Side-chain replacements in a minibinder directed at a Burkholderiales porin

A tryptophan on a helical segment stood out in the binding site, offering a broad aromatic face among strands and loops rich in glycine and charged residues. It belonged to the target, a porin domain-containing protein from Burkholderiales. All structures and effects on binding described here were a computational model's estimates, plausible perhaps, but never measured.

Target sequence: MKKSHRTWVAVLGAWLGPATAACAQTSLSLYGVIDAGIYKLARGAASIGNIQRSYWGIKGSEDLGNGYAAVFHLQSRFEIDTGRLEASGGEPLFYGESTVGVKGPFGQLRLGRAMTPMWALDWQFDPWHNFDRVASIAWQIYHPSYRTDPYRNGPVGDYNRANNGVFYDSPAVAGWSVHLSANGEGSKVPDANGTIENRRGLAAGLNYDRGGTTFLLSAERNSVNDKTYFVGLAYGAGNTRIMASANLTSLTAASQAFLGEPRGRRTSAMLAATHRIGAATLKLGIGRDFQGYGRSGATNYVSAGVSYALSKRTQVYVGLGHGRPANEGSRTNAGLGVNHSF

Starting minibinder, 92 residues: MTKEEKLNELLNQMDAYDKSQLKNYLMAYLAGDKSALERFAFRMQMEGMSPDLLLDVFDPDDDLEDTKEFVKDFFRSNDYSEFDDLVEELEN

In silico complex, binder last:
């Protein structure tokens, strides 16, 4: 009995040996970012919850040979203080990304739900990477002025993801890369004029990243013909990085009516810097929304923060954000948080 | 695992697209932009790749010239032709 069992094991090992060496590599990653803090927004109560995003995800890759791989990516965002999906459980389970695709020498092609090029890349020009409830200037000035999915394929409108999409990312060649997306909005509900349209979104980004210089130029049109344009430039040397950006968003009359926005055109600019001292990183930013939201008028923003690395995966941080609208009282936000990645 | 073994393991998880991205961030980092390490780690996390091996190999508190020497020695001893221009830049 032991002899026959060993013989079967040896036979299986002999057949699997060369196949294992020739088999496509399959990888599966479980990952996440856990963020929690104590914060007070000017108009809100002191709260415990996310200051930055909390999320987890699964990403898989299967080697198809000849430099090609099949890939998938599922990412779920959640509220740390309740354990619910974002918007008190109202957002889809895989809000962050839900794609299947192929990588190869040509770059990457994905199908499903993902960020469009601008939103996938503009984090490079905000010390707070596009979201910090207290301090991110990008989050305050242009992030909510344009929606990638204005008909809300889910229960809440999207600012940075497209559904029913195709997403292409080129390899970087001499620092340059091209990023494209197209998506279909399947709304069959008539608009304010009684018109039913099958509409498509299109987006493109041109990115450069080499030698400490970063540049992004992007243009996007959503399914209702709203448009957004972004330019960003950053330079890093030593422990210091300086970032500047500008955005222009153009809303159609239908989107203005649907959103309750009185203006069809929004412009904004931001200038920011980071400076590292040991385990600490100082962050400063200023920005201007030249029109403001609703009736608030032109608004100036200033933000400051410090993060301190307890390890390569864990940091603590503090932040302040201050906004001064022309037609409303000033707003000051403050917070203290912990961020852990795995 | 040694730093060399960790960097080999990291690179063996990467296809040509991933390696082109890593090379660009390494070129910025070794040219003196220390924020490039944090930015690439964040990009890896956004794309669902663990930055653990990256952060085990590269420490922004290490002497930059020692890090350049490690990178030169690594790519001289390991065949990754995608990084030839990085090595050439470091040798000049």
């Amino acid at each position: 009995m032991k002899k026959s069992h060993r013989t079967w094991v040896a036979v299986l090992g002999a057949w699997l040996g060369p196949a294992t060496a020739a088999c496509a590599q399959t990888s599966l990653s479980l990952y996440g970012v856990i963020d929690a803090g104590i914060y007070k927004l000017a108009r809100g109560a002191a709260s415990i919850g996310n200051i930055q995003r909390s999320y987890w995800g699964i990403k898989g890759s299967e080697d198809l040979g000849n430099g090609y791989a099949a890939v998938f990516h599922l990412q779920s965002r959640f509220e740390i203080d309740t354990g619910r999906l974002e918007a008190s459980g109202g957002e889809p389970l895989f809000y962050g990304e839900s794609t299947v695709g192929v990588k190869g020498p040509f770059g990457q092609l994905r199908l499903g739900r993902a960020m469009t090029p601008m939103w996938a890349l503009d984090w490079q020009f905000d010390p707070w990477h596009n979201f910090d409830r207290v301090a991110s200037i990008a989050w305050q000035i242009y992030h909510p002025s344009y929606r990638t999915d204005p008909y809300r394929n889910g229960p809440v409108g999207d600012y940075n993801r497209a559904n029913n999409g195709v997403f292409y990312d080129s390899p970087a060649v001499a620092g340059w890369s091209v990023h494209l997306s197209a998506n279909g909005e399947g709304s069959k509900v008539p608009d304010a004029n009684g018109t039913i349209e099958n509409r498509r979104g299109l987006a493109a980004g041109l990115n450069y990243d080499r030698g400490g210089t970063t540049f992004l130029l992007s243009a996007e049109r959503n399914s209702v013909n709203d448009k957004t344009y972004f330019v960003g430039l950053a330079y890093g040397a030593g422990n210091t990085r300086i970032m500047a950006s500008a955005n222009l968003t153009s809303l159609t009359a239908a989107s203005q009516a649907f959103l309750g926005e009185p203006r069809g055109r929004r412009t904004s600019a931001m200038l920011a810097a980071t400076h590292r001292i040991g385990a600490a990183t100082l962050k400063l930013g200023i920005g201007r929304d030249f029109q403001g939201y609703g009736r608030s008028g032109a608004t100036n923003y200033v933000s400051a923060g410090v993060s301190y690395a307890l390890s390569k995966r864990t940091q603590v941080y503090v932040g302040l954000g201050h906004g001064r609208p022309a037609n409303e009282g000033s707003r000051t936000n403050a917070g203290l948080g912990v961020n852990h990645s795995f | 695992m040694t730093k060399e073994e960790k960097l080999n393991e990291l690179l063996n998880q990467m296809d040509a697209y991933d390696k082109s991205q890593l090379k660009n961030y390494l070129m910025a980092y070794l040219a003196g932009d220390k924020s490039a390490l944090e930015r690439f780690a964040f990009r890896m996390q956004m794309e669902g790749m663990s930055p653990d091996l990256l952060l085990d190999v590269f420490d922004p508190d290490d002497d930059l010239e020692d890090t350049k020497e490690f990178v030169k020695d690594f790519f001289r001893s390991n065949d990754y032709s995608e990084f030839d221009d990085l090595v050439e830049e470091l040798e000049n």

In the starting model, binder helix 3 laid Arg39, Phe42, Arg43 and Met46 against that tryptophan, Trp123. Helix 2 ran past target Lys103, Asp169 and Asp209, and helix 4 met target Lys312 and Arg313. Each round made replacements in the best design so far, called the current lead, and was judged against it.

Round 1 tested F42L in helix 3, which was predicted to weaken binding. Binder Phe42 rested against target Trp123 and His129, and leucine still reached both. A branched aliphatic side chain probably matched these flat rings less well than an aromatic one. The starting design remained the current lead.

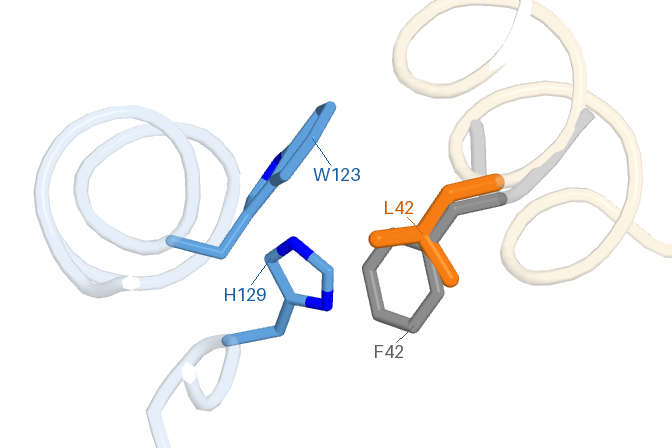
F42L beside target Trp123 and His129, with the old side chain in gray, the new one in orange and target residues in blue. In every panel, a dashed line is a polar contact in that particular model; only those that persist from model to model count as bonds in the text.

Round 2 combined Q21I/L55D, in helices 2 and 4, and predicted binding weakened sharply. Binder Gln21 had only grazed target Ala172, whereas Leu55 had leaned on target Lys312 and hydrogen-bonded to it through the backbone. The variant could not be placed reliably on the target. Aspartate might seem a natural partner for lysine, but losing leucine's nonpolar surface may have mattered more; neither replacement was tested alone.

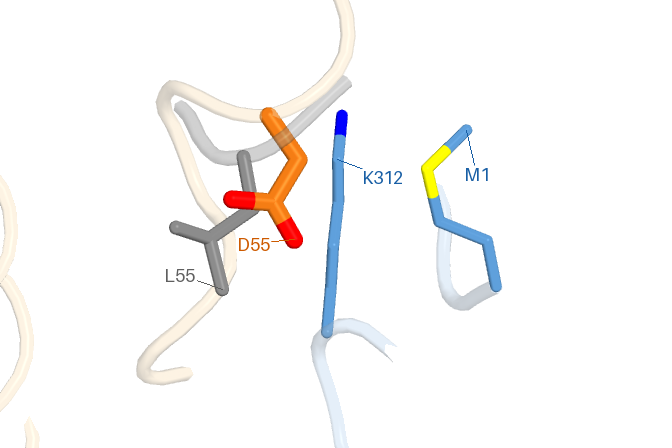
L55D with target Met1 and Lys312.

In round 3, the helix 3 pair R39E/E47V was predicted to weaken binding greatly. Binder Arg39 had lain against target Trp123 and Arg241, and the backbone of Glu47 had bonded to target Lys59. No dependable complex emerged. Glutamate should have relieved the repulsion from Arg241, so the loss may reflect arginine's better fit against an aromatic ring, valine's poor fit in a helix, or both.

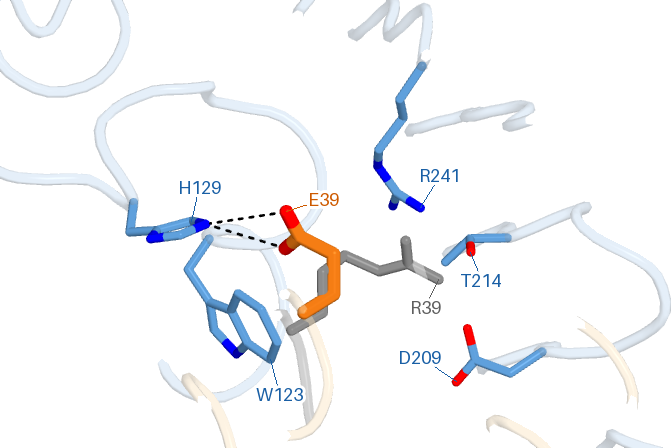
R39E among target Trp123, His129, Asp209, Thr214 and Arg241.

Round 4 introduced A28S in helix 2 and was predicted to strengthen binding by a wide margin. Binder Ala28 had scarcely reached the target loop at Gly211 and Gly212. Serine hydrogen-bonded to the backbone of both glycines and to target Asp209, while binder Gln45 gained a contact with target Ser341. Glycines leave their backbone accessible, which likely suited a small polar partner. This variant became the current lead.

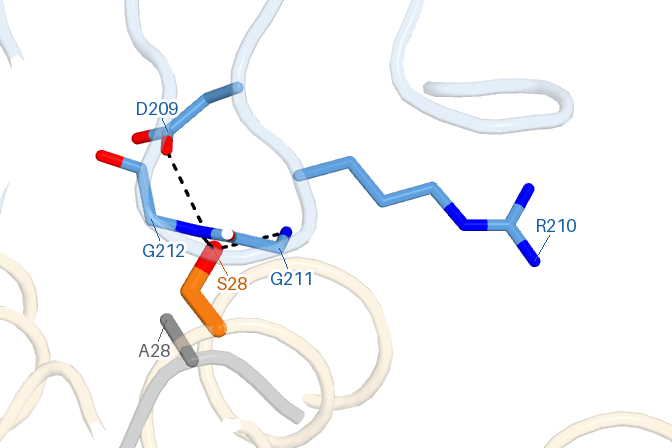
A28S facing target Asp209, Arg210, Gly211 and Gly212.

With S28Q/R39K in round 5, modelled binding became much weaker. In the current lead, Ser28 held its new hydrogen bonds and Arg39 also formed a salt bridge with target Asp209. The variant's position was too uncertain to assign contacts. Glutamine may have been too long for the loop, and lysine kept the charge but lacked the flat guanidinium group that can lie against tryptophan.

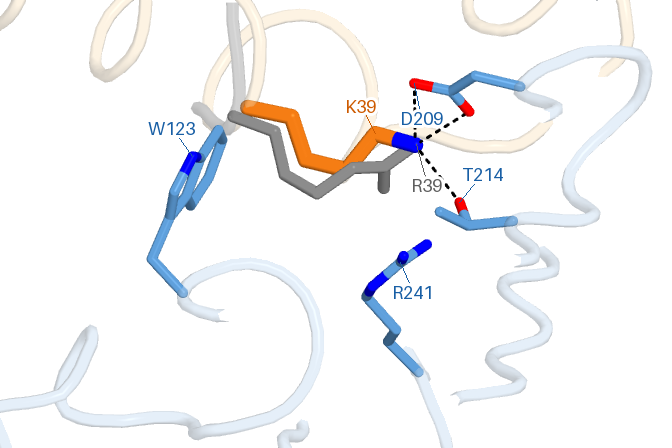
R39K with target Trp123, Asp209, Thr214 and Arg241.

Round 6 made the helix 2 replacement S20T, which was expected to weaken binding. Binder Ser20 had hydrogen-bonded to the backbone of target Ala172, which threonine merely brushed. Binder Tyr17 also lost contact with target Gln108 and Ser170, as did binder Asn24 with Ala172. The added methyl group may have unseated this stretch of helix.

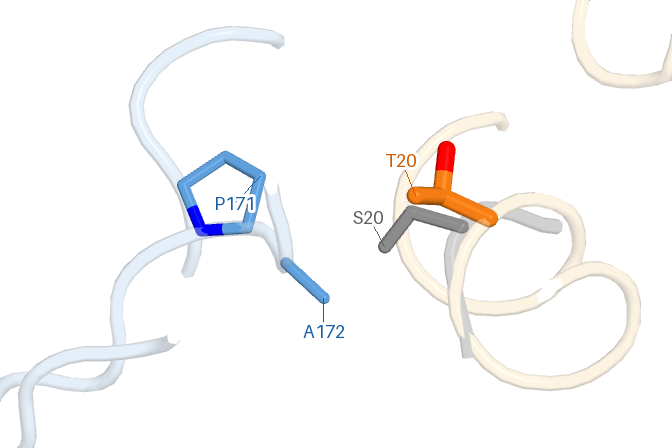
S20T next to target Pro171 and Ala172.

Y17E/D56G, in helices 2 and 4, followed in round 7 and substantially weakened predicted binding. Binder Tyr17 had spread across target Lys103, Gly107, Gln108 and Asp169 to Pro171; glutamate retained only Pro171. Glycine at binder position 56 gave up a salt bridge to target Lys312. Either the lost aromatic cover or the lost charge pair could have been responsible.

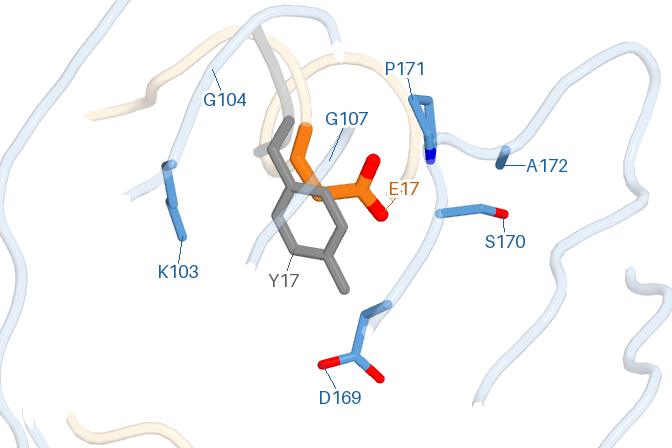
Y17E amid target residues including Lys103, Gly107, Asp169, Ser170 and Pro171.

Round 8 tried F42V, and the prediction was for far weaker binding. Valine still touched target Trp123 and His129, though binder Ser35 lost its contact with target Arg241. The penalty exceeded that of leucine, suggesting that this position needed bulk and reach. Valine's low helix propensity may have added to the cost.

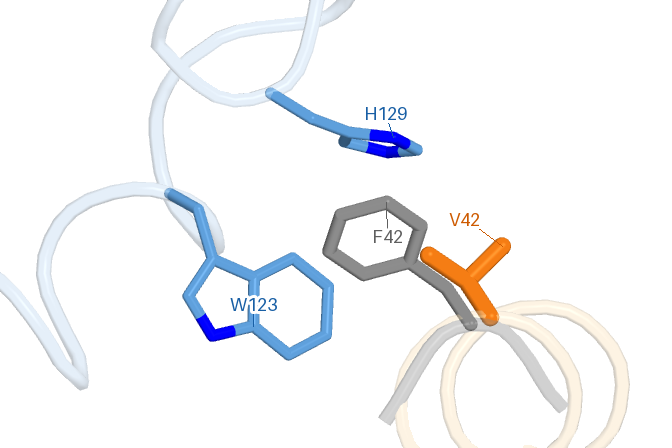
F42V against target Trp123 and His129.

In round 9, D15N/S28A was computed to weaken binding markedly. In the binder loop before helix 2, Asn15 stayed against target Lys103 but could not keep aspartate's salt bridge. Returning position 28 to alanine removed the hydrogen bonds to target Asp209, Gly211 and Gly212. Given round 4, that reversal probably explained much of the decline.

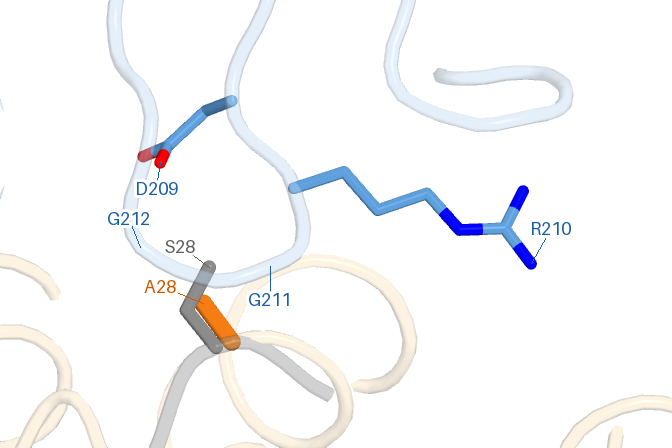
S28A alongside target Asp209 through Gly212.

Round 10 paired M27Y/M49N, which was predicted to strengthen binding. Both methionines had been on the fringe of the interface. Binder Tyr27, in helix 2, now rested on target Arg210, and Asn49, in the loop after helix 3, hydrogen-bonded to target Lys59. Binder Glu38 gained a hydrogen bond to target His129, while binder Gly48 lost one to target Ser29. An aromatic ring suits arginine and an amide oxygen suits lysine, so either replacement could have helped. Both were carried into the new current lead.

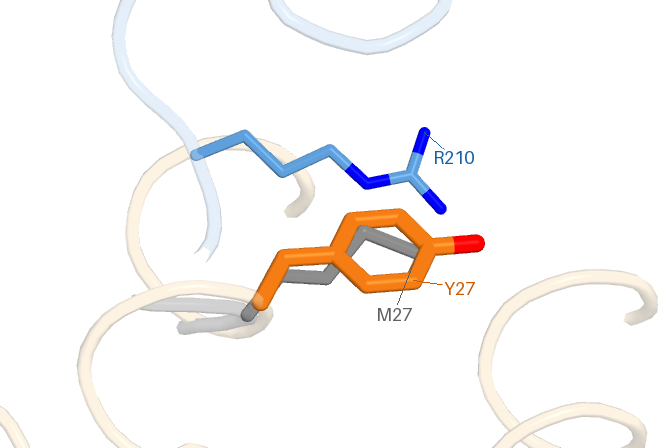
M27Y beside target Arg210.

Round 11 brought Y25A/K34Q, in helices 2 and 3, with a large predicted weakening of binding. Binder Tyr25 had lightly touched target Trp123, Gln124 and Asp209, and alanine made no lasting contact. Binder Gln34 kept the backbone bond to target Gly238 and also reached Asn239. However, binder Ser28 lost its bonds to target Asp209 and Gly212, and Ser35 left target Arg241. The tyrosine may have braced its neighbours, although its role was not isolated.

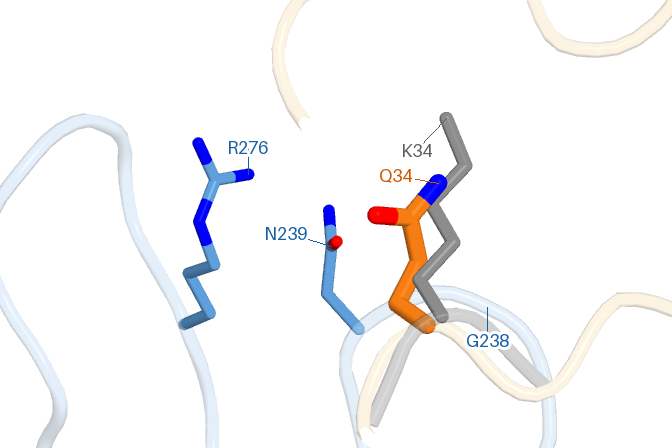
K34Q with target Gly238, Asn239 and Arg276.

For D33T/G48M, the loop replacements of round 12, binding was expected to weaken severely. Binder Asp33 had nestled against target Gly212 and Gly236, and Gly48 had sat just within reach of target Tyr31 and Lys59. The model found no trustworthy arrangement for the variant. Either replacement might have distorted a turn flanking helix 3.

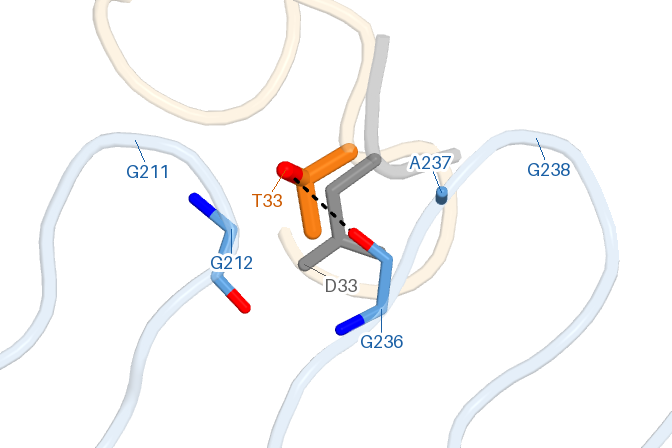
D33T near target Gly211, Gly212 and Gly236 through Gly238.

Round 13 examined Y17L/G48V, which greatly weakened computed binding. How this variant sat on the target remained unresolved. Leucine removed the ring that had covered the target patch around Ser170, and valine placed a branched side chain in a binder loop that may have depended on glycine's flexibility.

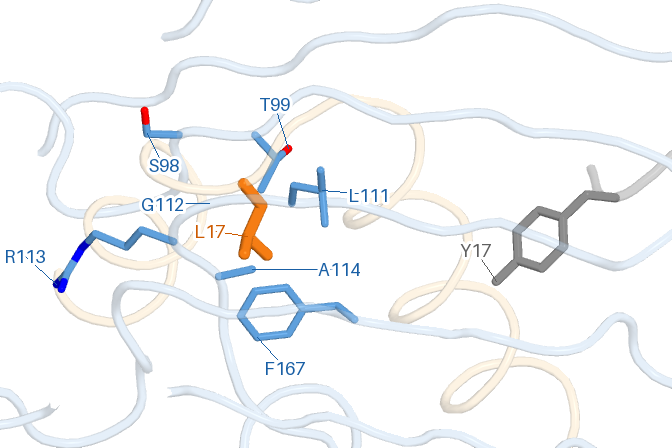
Y17L, laid onto the earlier design's pose, with target residues including Ser98, Thr99, Leu111, Arg113 and Phe167.

In round 14, G32H, in the loop between helices 2 and 3, was predicted to weaken binding. Histidine preserved the backbone-to-backbone hydrogen bond with target Gly238, so the contacts did not explain the result. The turn may have required backbone angles that glycine adopts more easily.

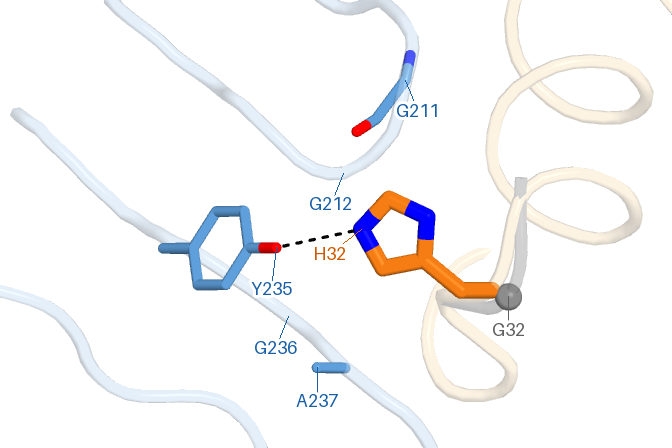
G32H near target Gly211, Gly212, Tyr235, Gly236 and Ala237.

Round 15 tested G48Q/D56E, and much weaker binding was predicted. No reliable placement showed whether glutamate could preserve the salt bridge from binder Asp56 to target Lys312. Methionine, valine and glutamine at binder position 48 had now all accompanied an unresolved complex. That pointed to a need for glycine, although each had come with another replacement.

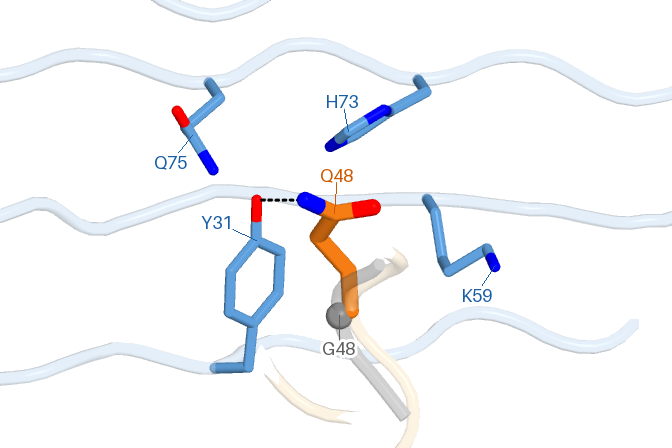
G48Q among target Tyr31, Lys59, His73 and Gln75.

D15E/S28N, in round 16, was predicted to strengthen binding. Binder Asn28 hydrogen-bonded to the target backbone from Asp209 through Gly212, kept a bond to the Asp209 side chain, and lay against Asp209 and Arg210. Binder Glu15 gave up the salt bridge to target Lys103 and settled by target Ala69, near the like-charged Asp63. The wider network around asparagine seemed the likelier source of the gain, but the replacements were not separated. Both entered the current lead.

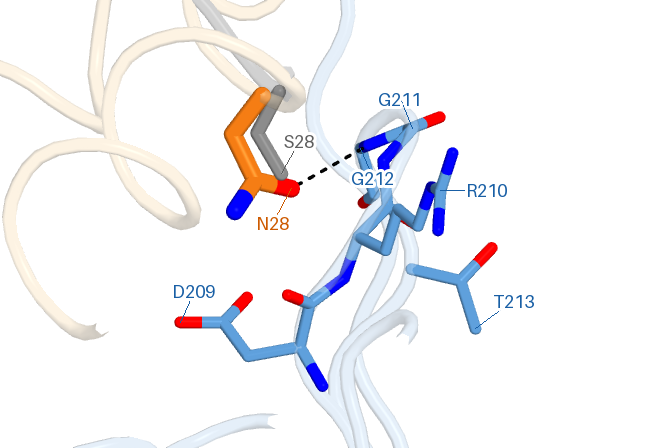
S28N along target Asp209 through Thr213.

Round 17 made S20Q, which left predicted binding essentially unchanged. Glutamine stayed against target Pro171 but lost serine's contact and hydrogen bond with target Ala172. The contacts did not show why this was tolerated, though it suggested that threonine's penalty in round 6 owed more to its branched shape than to the missing bond. Ser20 was retained.

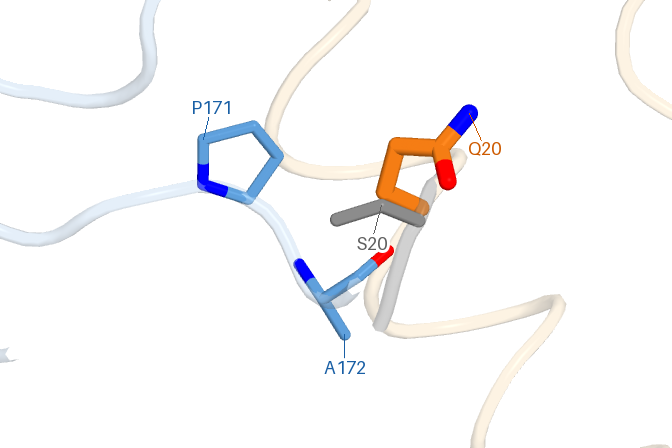
S20Q beside target Pro171 and Ala172.

The best design overall was that of round 16. It differed from the start by D15E/M27Y/A28N/M49N, had a confidently modelled interface, and was predicted to bind much more strongly.

Final sequence: MTKEEKLNELLNQMEAYDKSQLKNYLYNYLAGDKSALERFAFRMQMEGNSPDLLLDVFDPDDDLEDTKEFVKDFFRSNDYSEFDDLVEELEN

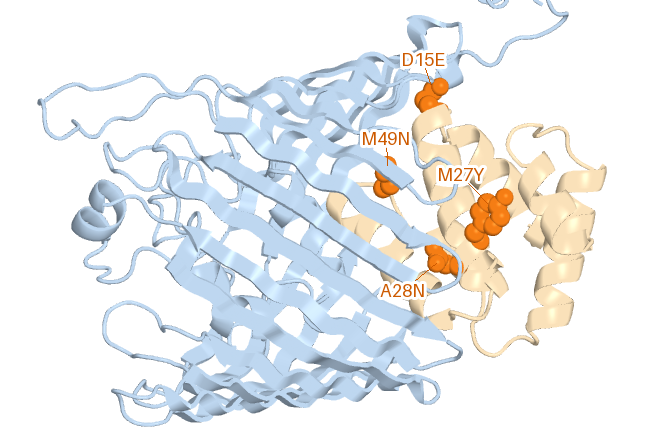
The whole final complex, with the target in pale blue, the binder in pale orange and side chains that differ from the start as orange spheres.

Taken together, the predictions favored a compact hydrogen-bonding side chain, serine or asparagine, at binder position 28, facing target Asp209 through Gly212. They favored phenylalanine at 42 against target Trp123 and His129, and glycine at 32. On the evidence of paired replacements, they also favored tyrosine at 17, 25 and 27, arginine at 39, glycine at 48 and asparagine at 49. Acidic binder residues completed the modelled interface, with Asp18, Asp52, Asp56, Asp61 and Glu89 meeting target Lys103, Arg313, Lys312, Arg276 and Arg210, respectively. The predictions argued against trading the aromatic side chains for smaller ones, adding side chains at the binder's loop glycines 32 and 48, placing threonine at 20, or leaving position 28 as alanine, unable to hydrogen-bond to the target loop through its side chain.